The surface that the binder covered on the Mlp-like protein of Thalictrum thalictroides had a helical stretch at its centre, bearing neighbouring histidines and a leucine. Around it lay the edge of a strand, an acidic loop and a lysine near the end of the chain.

Target sequence: MAAAESNKLDIATDVKCPPHKFYEMLKYTLHHLPLAFPETFKTTEILEGDGESVGTIRLWTYVLPGTTEVLSCKEKVEVIDDENMWIVCKVLEGDLLDQYQHFQIKIHVIPQNEGCSVKWTVEYGKCSEGISDPHHYLDLFVMNNNKLDAYIASKA

The binder, an 89-residue minibinder, met this surface with its first two helices and the loop between them.

Starting binder sequence: MSDKEEAIALERRISNEEEYYDDFQDALKNDELDRDQAKNIAKLALRELRRIKKELKKSPFKGTPEGKKLYKRVKKLIKLWEKIYKKLQ

Predicted structure:
Amino acid sequence: MAAAESNKLDIATDVKCPPHKFYEMLKYTLHHLPLAFPETFKTTEILEGDGESVGTIRLWTYVLPGTTEVLSCKEKVEVIDDENMWIVCKVLEGDLLDQYQHFQIKIHVIPQNEGCSVKWTVEYGKCSEGISDPHHYLDLFVMNNNKLDAYIASKA
Amino acid sequence: MSDKEEAIALERRISNEEEYYDDFQDALKNDELDRDQAKNIAKLALRELRRIKKELKKSPFKGTPEGKKLYKRVKKLIKLWEKIYKKLQ
Repeated sequence: MAAAESNKLDIATDVKCPPHKFYEMLKYTLHHLPLAFPETFKTTEILEGDGESVGTIRLWTYVLPGTTEVLSCKEKVEVIDDENMWIVCKVLEGDLLDQYQHFQIKIHVIPQNEGCSVKWTVEYGKCSEGISDPHHYLDLFVMNNNKLDAYIASKA
Repeated sequence: MSDKEEAIALERRISNEEEYYDDFQDALKNDELDRDQAKNIAKLALRELRRIKKELKKSPFKGTPEGKKLYKRVKKLIKLWEKIYKKLQ
């Protein structure tokens, strides 16, 4: 029996900030993004949970690189692994689910000799064979890594 | 993570929130925020600060001079944001 296949894409960006600072940003400081980067992050809201633990449900409105349409995404924090510095979020609702049956995002902060590599992995299913792989979201994730690195540097 | 490292991480989080408050005030002065945006920003800032306050209360360094100083900084920020949030109701 062939199981329903799940597709997987990832991308990583080497950034200058220390790995613990980047991870702390992902864990504690995402609420700063709409004020800091309003062209990309329009709003954020915590719908359920404390904002920093497994089970948190957060709503975002945002704009993809090179576009003007405001999209929304409701995501749930599924896993937080502080020891290995990665977080997994599952999309519950949002515009991207018009194209993808499921969409899960893992963000892994990987220490390097200097700075860190921030790897975003998406696990997804397509609603139909004609749907493109989500490279436009990988573009957003690369932009996120670079914006967050610059933001963290500005606070030193 | 050692007690010293935990205190440094909490201080960094508090410092980030202090700078964020300054950024917010600048945005208000420049008419860059509407009422709903400002209210949402204040709500989320308070949520994070109250969590930091709770973490400090449970920390092994809460009774030290350093811990008490951090606690005072968090309480000050909470009062500042509470004043803003009340005005935006």

All structures and binding effects described here came from computation, not measurement. At each step, a script made one or more replacements in the parent, the best binder up to that point.

## Step 1: positions 12, 33 and 41

With R to D at position 12, L to M at position 33 and I to M at position 41, predicted affinity for the target went down. In helix 1, R12 had rested against target K21 and formed a salt bridge with target E24; the oppositely charged D12 paired with K21 instead. Loop residue 33 lost hold of target L35, while M41 in helix 2 kept that contact and added target P34. No single replacement could be blamed.

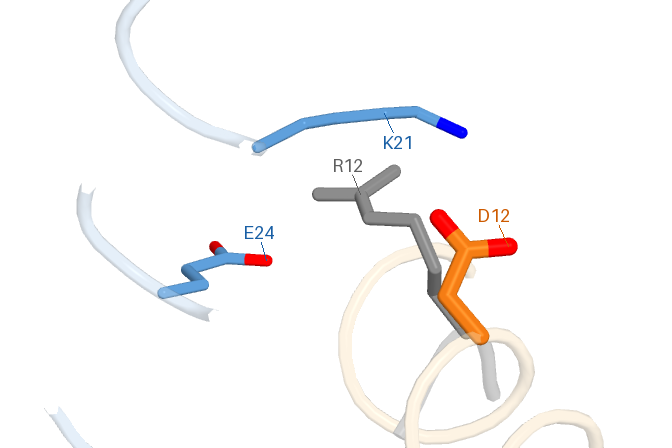
R to D at position 12 near target K21 and E24, with the old side chain gray, the new one orange and target residues blue. In every panel, a dashed line is a polar contact in that particular model; a bond that most other predictions lack is treated as absent in the text.

## Step 2: position 20

For the variant with Y to L at position 20, the computed strength of binding shrank greatly. Y20, in helix 1, had lain against target H32 and L35 and hydrogen-bonded to the backbone of target H31. Leucine kept only the H32 contact, and binder E19 lost its salt bridge to target K155. Tyrosine probably suited this site because it combined a broad ring with a polar tip.

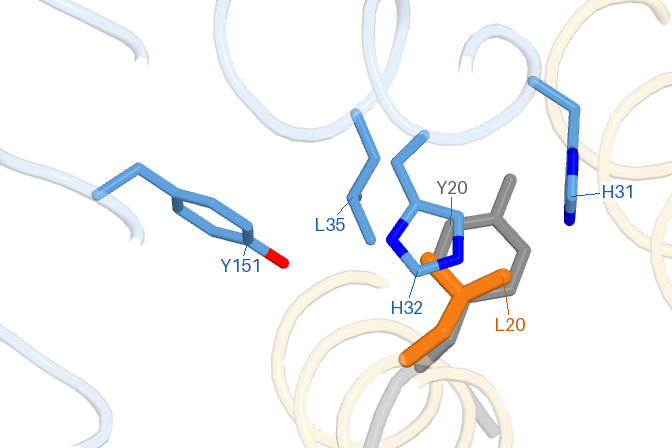
Y to L at position 20, with target H31, H32, L35 and Y151.

## Step 3: positions 13, 17 and 48

The replacements were R to M at position 13, E to G at position 17 and E to D at position 48. The binder's predicted hold became much looser. M13 gave up arginine's packing against target Y28 and its salt bridge to target E52, and G17 had no side chain to hydrogen-bond with target H31 and H32. D48 gained a hydrogen bond to H31, but the binder shifted, plausibly because helix 1 had lost polar anchors.

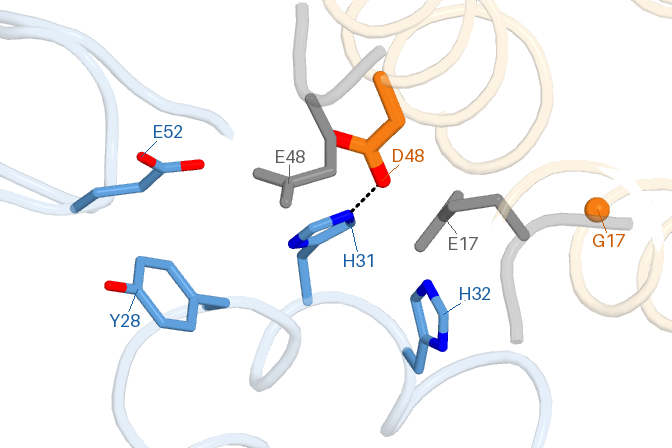
E to D at position 48 and E to G at position 17, with target Y28, H31, H32 and E52.

## Step 4: position 45

Under A to L at position 45, modelled affinity fell sharply. Either side chain at this helix 2 position only grazed target H31, yet binder Y20 lost its backbone hydrogen bond to H31, and binder E19 its salt bridge to target K155. The bulkier leucine may have disturbed the seating of the helices.

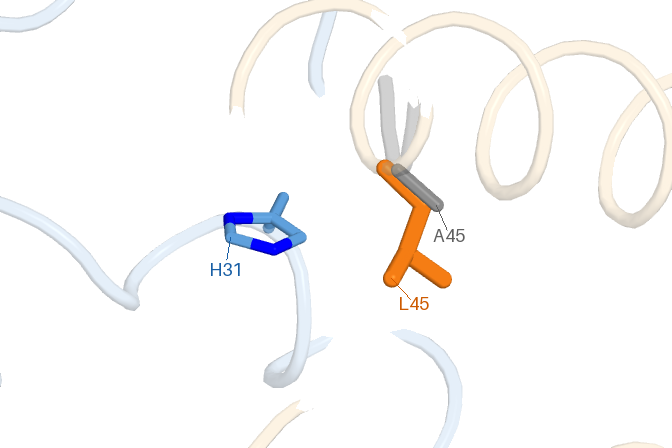
A to L at position 45, beside target H31.

## Step 5: position 47

For the variant with R to Y at position 47, predicted binding persisted at about the same strength. Like arginine, tyrosine leaned on target I46 and hydrogen-bonded to the backbone of target G49, and it also reached target D50. A positive charge seemed dispensable at this helix 2 position, but the parent kept R47.

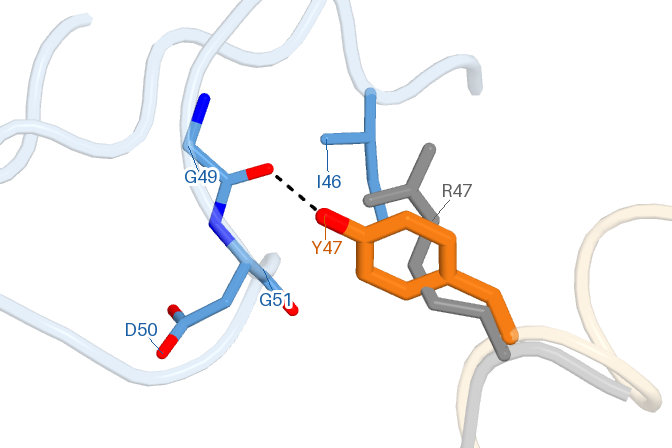
R to Y at position 47, with target I46, G49, D50 and G51.

## Step 6: position 33

The replacement was L to Y at position 33, and the computed hold on the target became far looser. Leucine had made a hydrophobic contact from the binder's loop to target L35, whereas tyrosine found no lasting partner. Its larger, flatter side chain probably fitted the space poorly.

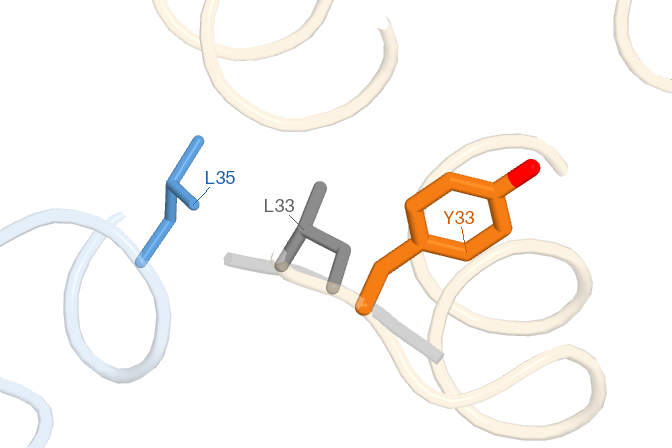
L to Y at position 33, beside target L35.

## Step 7: position 24

With F to L at position 24, predicted affinity dropped steeply. Neither residue did more than brush target L35. Nearby, however, binder Y20 lost its hydrogen bond to the target H31 backbone and settled against target M25, T29 and Y151, while binder E19 lost its salt bridge. F24 may have supported the interface indirectly, by positioning the tyrosine one helical turn away.

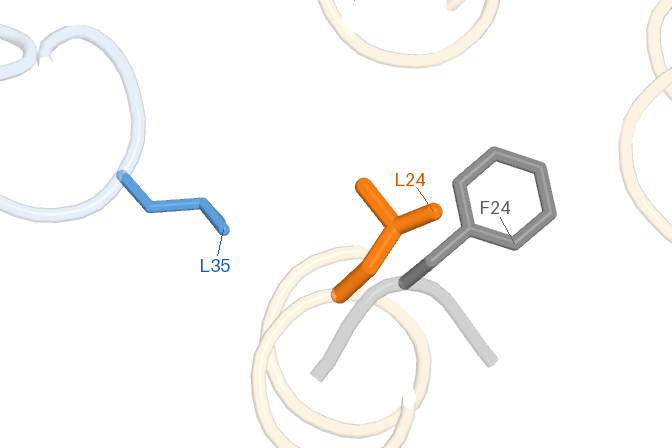
F to L at position 24, beside target L35.

## Step 8: positions 20, 47 and 55

For the variant with Y to H at position 20, R to V at position 47 and E to S at position 55, modelled binding weakened. The histidine ring preserved packing with target H32 and L35, but not the backbone hydrogen bond. The short V47 lost contact with target I46 and G49. S55 removed a negative charge from beside target E52, but any relief was apparently outweighed.

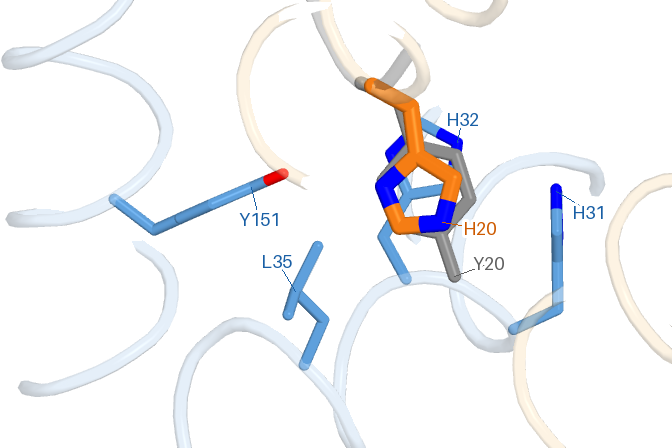
Y to H at position 20, with target H31, H32, L35 and Y151.

## Step 9: position 20

Replacing Y to S at position 20 left the predicted hold much looser. Serine touched target H32 and hydrogen-bonded to it, but reached neither target L35 nor the backbone of target H31. Binder E19 again lost its salt bridge. A hydroxyl seemed insufficient without the ring that carried it outward.

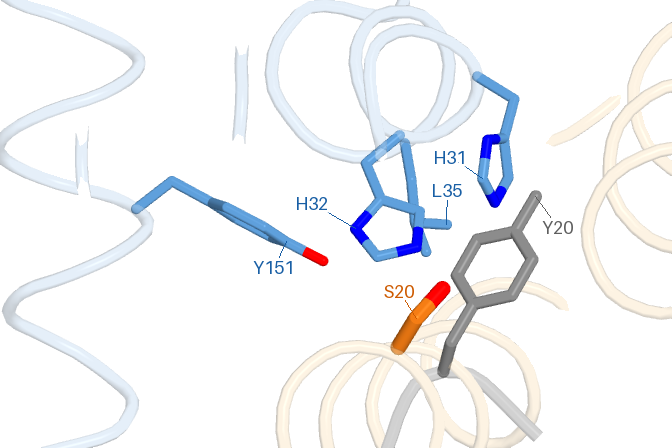
Y to S at position 20, with target H31, H32, L35 and Y151.

## Step 10: position 23

Under D to N at position 23, computed affinity went down greatly. D23, in helix 1, had made only glancing contact with target L35 and K155, and the variant could not be placed reliably on the target. The negative charge may have mattered near the lysine, but the contacts did not explain so large an effect.

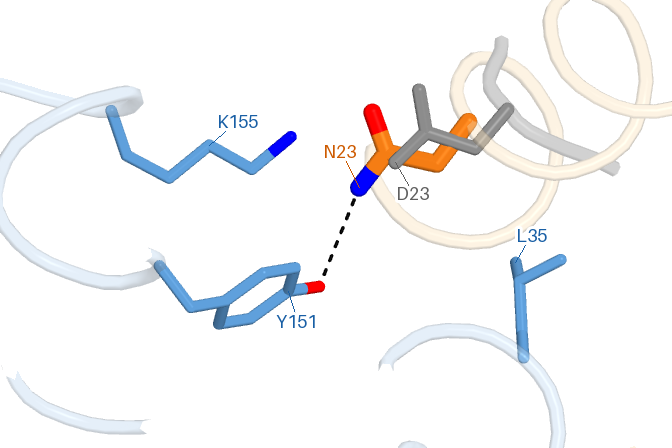
D to N at position 23, with target L35, Y151 and K155.

## Step 11: positions 16, 20 and 23

For the variant with N to W at position 16, Y to T at position 20 and D to W at position 23, the predicted strength of binding shrank. W16 left target K155 for target K21, E24, M25, Y28 and T29, and W23 covered target L35, A36 and Y151. T20 retained only target H32. The binder shifted, breaking the links from its E17 to target H31 and from its E19 to target K155. Broad new packing apparently did not repay the lost polar interactions.

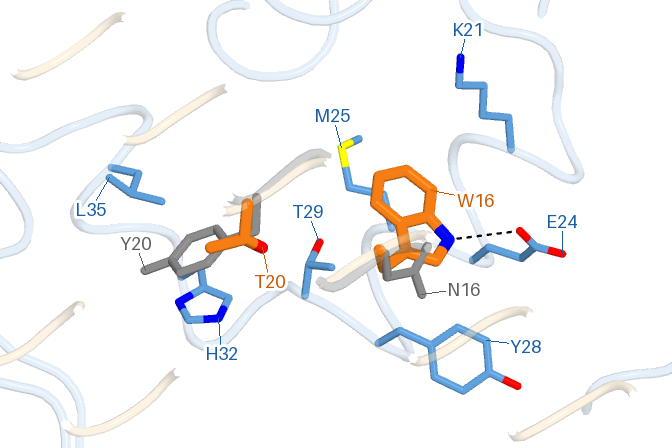
N to W at position 16 and Y to T at position 20, with the old binder laid onto the new pose near target K21, E24, M25, Y28, T29, H32 and L35.

## Step 12: position 51

The replacement was R to Q at position 51, and the modelled hold became tighter. This helix 2 residue stayed against target E52 but gave up its salt bridge, so the contacts alone did not explain the gain. With binder R13 already paired to E52, another arginine may have been redundant. This variant became the parent.

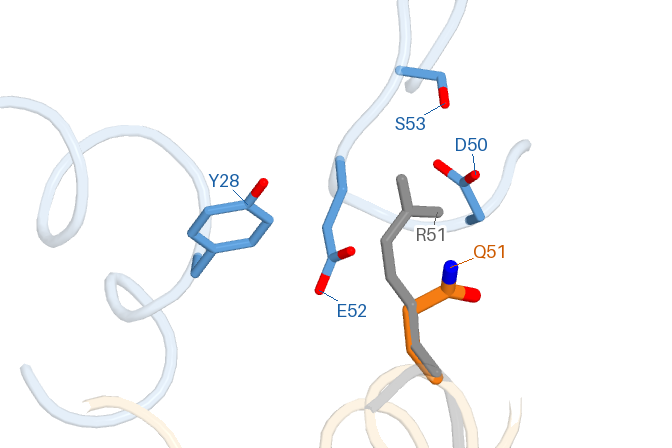
R to Q at position 51, with target Y28, D50, E52 and S53.

## Step 13: position 17

With E to Q at position 17, predicted affinity fell far below that of the new parent. Although similar in size to glutamate, glutamine lost the hydrogen bonds to target H31 and H32. The binder moved, and its R12 switched from target E24 to target E52. The histidines probably favored a charged carboxylate over a neutral amide.

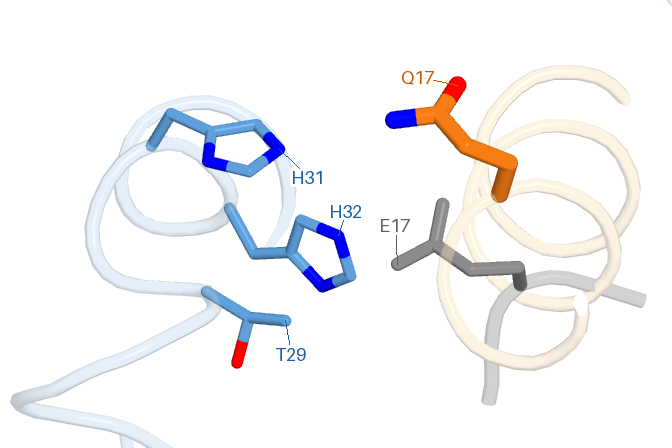
E to Q at position 17, with target T29, H31 and H32.

## Step 14: positions 19, 24 and 33

For the variant with E to D at position 19, F to W at position 24 and L to M at position 33, computed binding weakened greatly. The shorter D19 scarcely reached target K155, W24 remained marginal to target L35, and M33 again lost the loop's contact with L35. Each replacement preserved chemical class, suggesting that exact shape mattered, although their effects could not be separated.

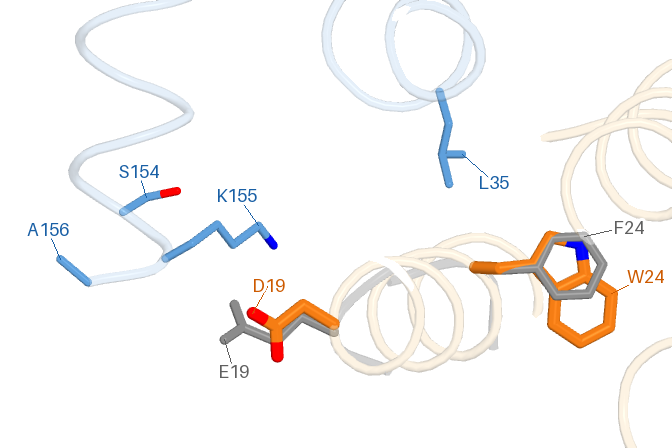
E to D at position 19 and F to W at position 24, with target L35, S154, K155 and A156.

## Step 15: positions 9, 44 and 48

The replacements were A to T at position 9, L to Q at position 44 and E to M at position 48. The predicted hold became tighter. In helix 1, T9 hydrogen-bonded to target E24, which alanine had hardly reached. In helix 2, Q44 exchanged leucine's packing against target H31 and I46 for contact with target E45 and a hydrogen bond to the I46 backbone, a natural use of an amide at a strand edge. M48 still met target H31, added target I46 and G51, and removed a negative charge near target E52. Binder K43 also gained a salt bridge to target E45.

Any of these could have contributed. All three replacements joined Q51 in the parent.

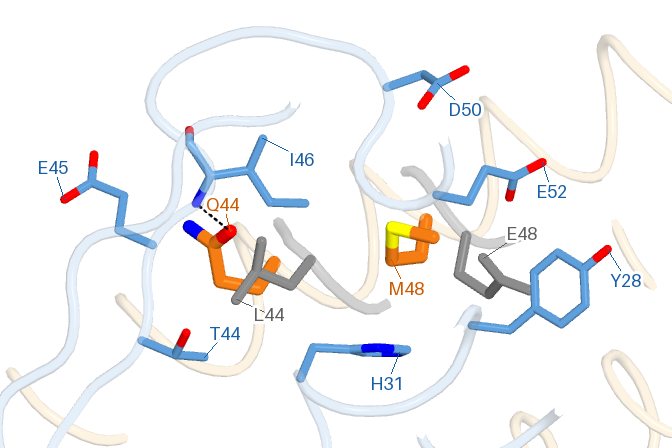
E to M at position 48 and L to Q at position 44, with target Y28, H31, T44, E45, I46, D50 and E52.

## Step 16: position 16

Under N to D at position 16, modelled affinity held about steady. Asparagine had rested against target K155, whereas aspartate only skimmed target H32 and formed no salt bridge with the lysine. The old contact probably contributed little. The parent kept N16.

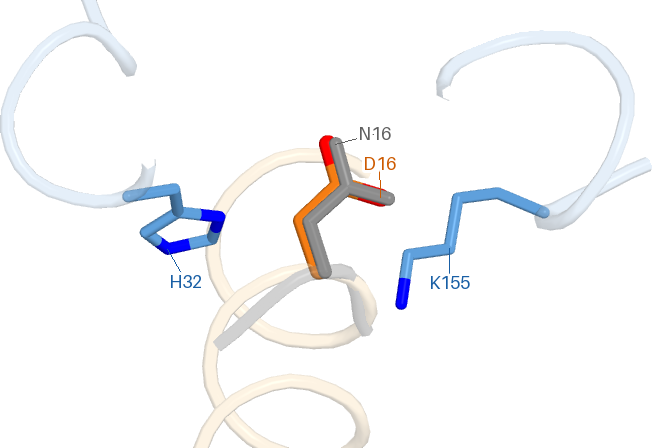
N to D at position 16, with target H32 and K155.

## Step 17: position 37

For the variant with Q to F at position 37, the predicted strength of binding stayed much the same. Glutamine had no lasting target contact from this helix 2 position. Phenylalanine lay against target P34 and L35, but binder L33 lost its own contact with L35, so one hydrophobic interaction may simply have displaced another. The replacement was not carried forward.

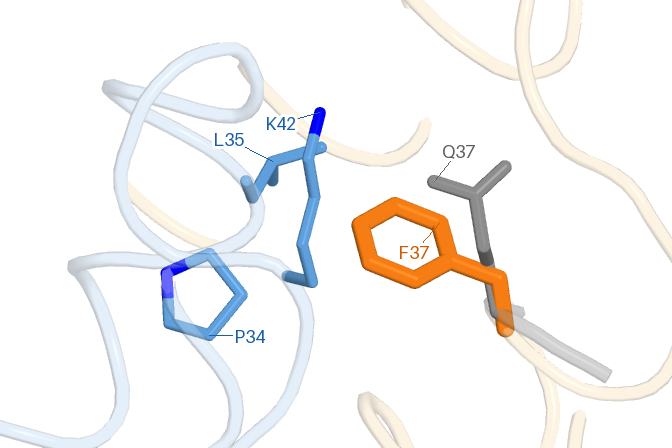
Q to F at position 37, with target P34, L35 and K42.

## Step 18: position 38

The replacement was A to M at position 38, and the computed hold was neither clearly tighter nor looser. Neither side chain engaged the target steadily from this helix 2 position, which probably explained the indifference to size. The parent was retained.

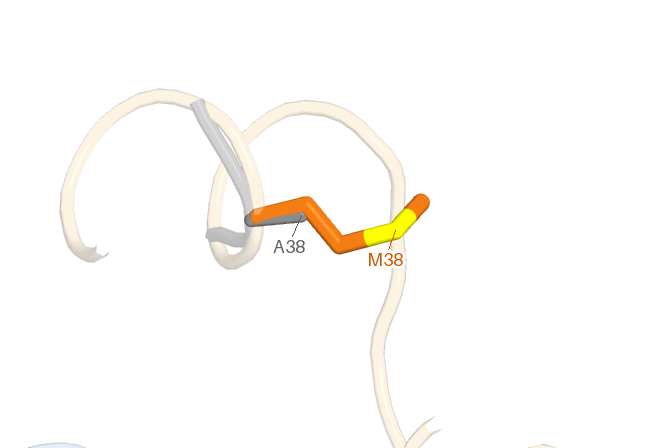
A to M at position 38, with no target residue close enough to be drawn.

## What the target favored

The best design overall came from step 15 and was predicted to bind better than the starting binder. It carried A to T at position 9, L to Q at position 44, E to M at position 48 and R to Q at position 51.

Final binder sequence: MSDKEEAITLERRISNEEEYYDDFQDALKNDELDRDQAKNIAKQALRMLRQIKKELKKSPFKGTPEGKKLYKRVKKLIKLWEKIYKKLQ

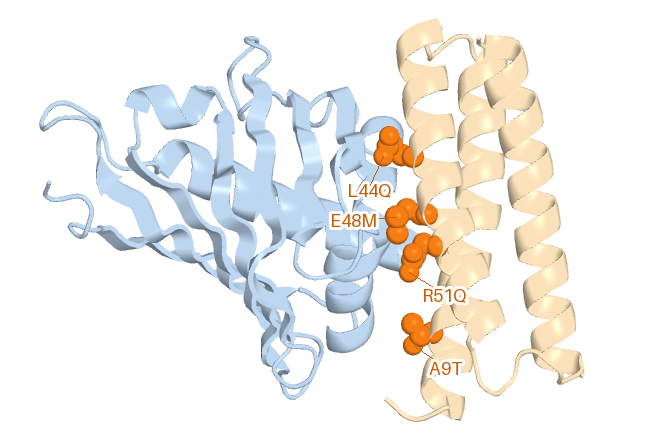
The whole final complex, with the target pale blue, the binder pale orange and side chains that differ from the start as orange spheres.

The predictions favored a binder fitted closely to target H31, H32 and L35. That meant a glutamate at binder position 17 to engage the histidines, a tyrosine at 20 to combine ring packing with a backbone hydrogen bond, and a leucine at 33 against L35. They also favored keeping binder D23, F24 and the small A45, despite their scant contact with the target. Binder R12, R13 and E19 supplied flanking salt bridges, although none was replaced alone.

Along the target's strand and acidic loop, the predictions preferred glutamine to arginine at binder position 51 and accepted a long side chain, arginine or tyrosine, at 47. An amide at 44 and an uncharged methionine at 48 were favored as a group with a threonine at 9, which faced target E24. Positions 16, 37 and 38 each tolerated a single replacement without predicted gain. The changes to avoid, according to the predictions, were removing the charge at 17 or 23, shortening the side chain at 20, reshaping 24 or 33, enlarging 45, and adding bulky contacts at the expense of the hydrogen bonds to target H31.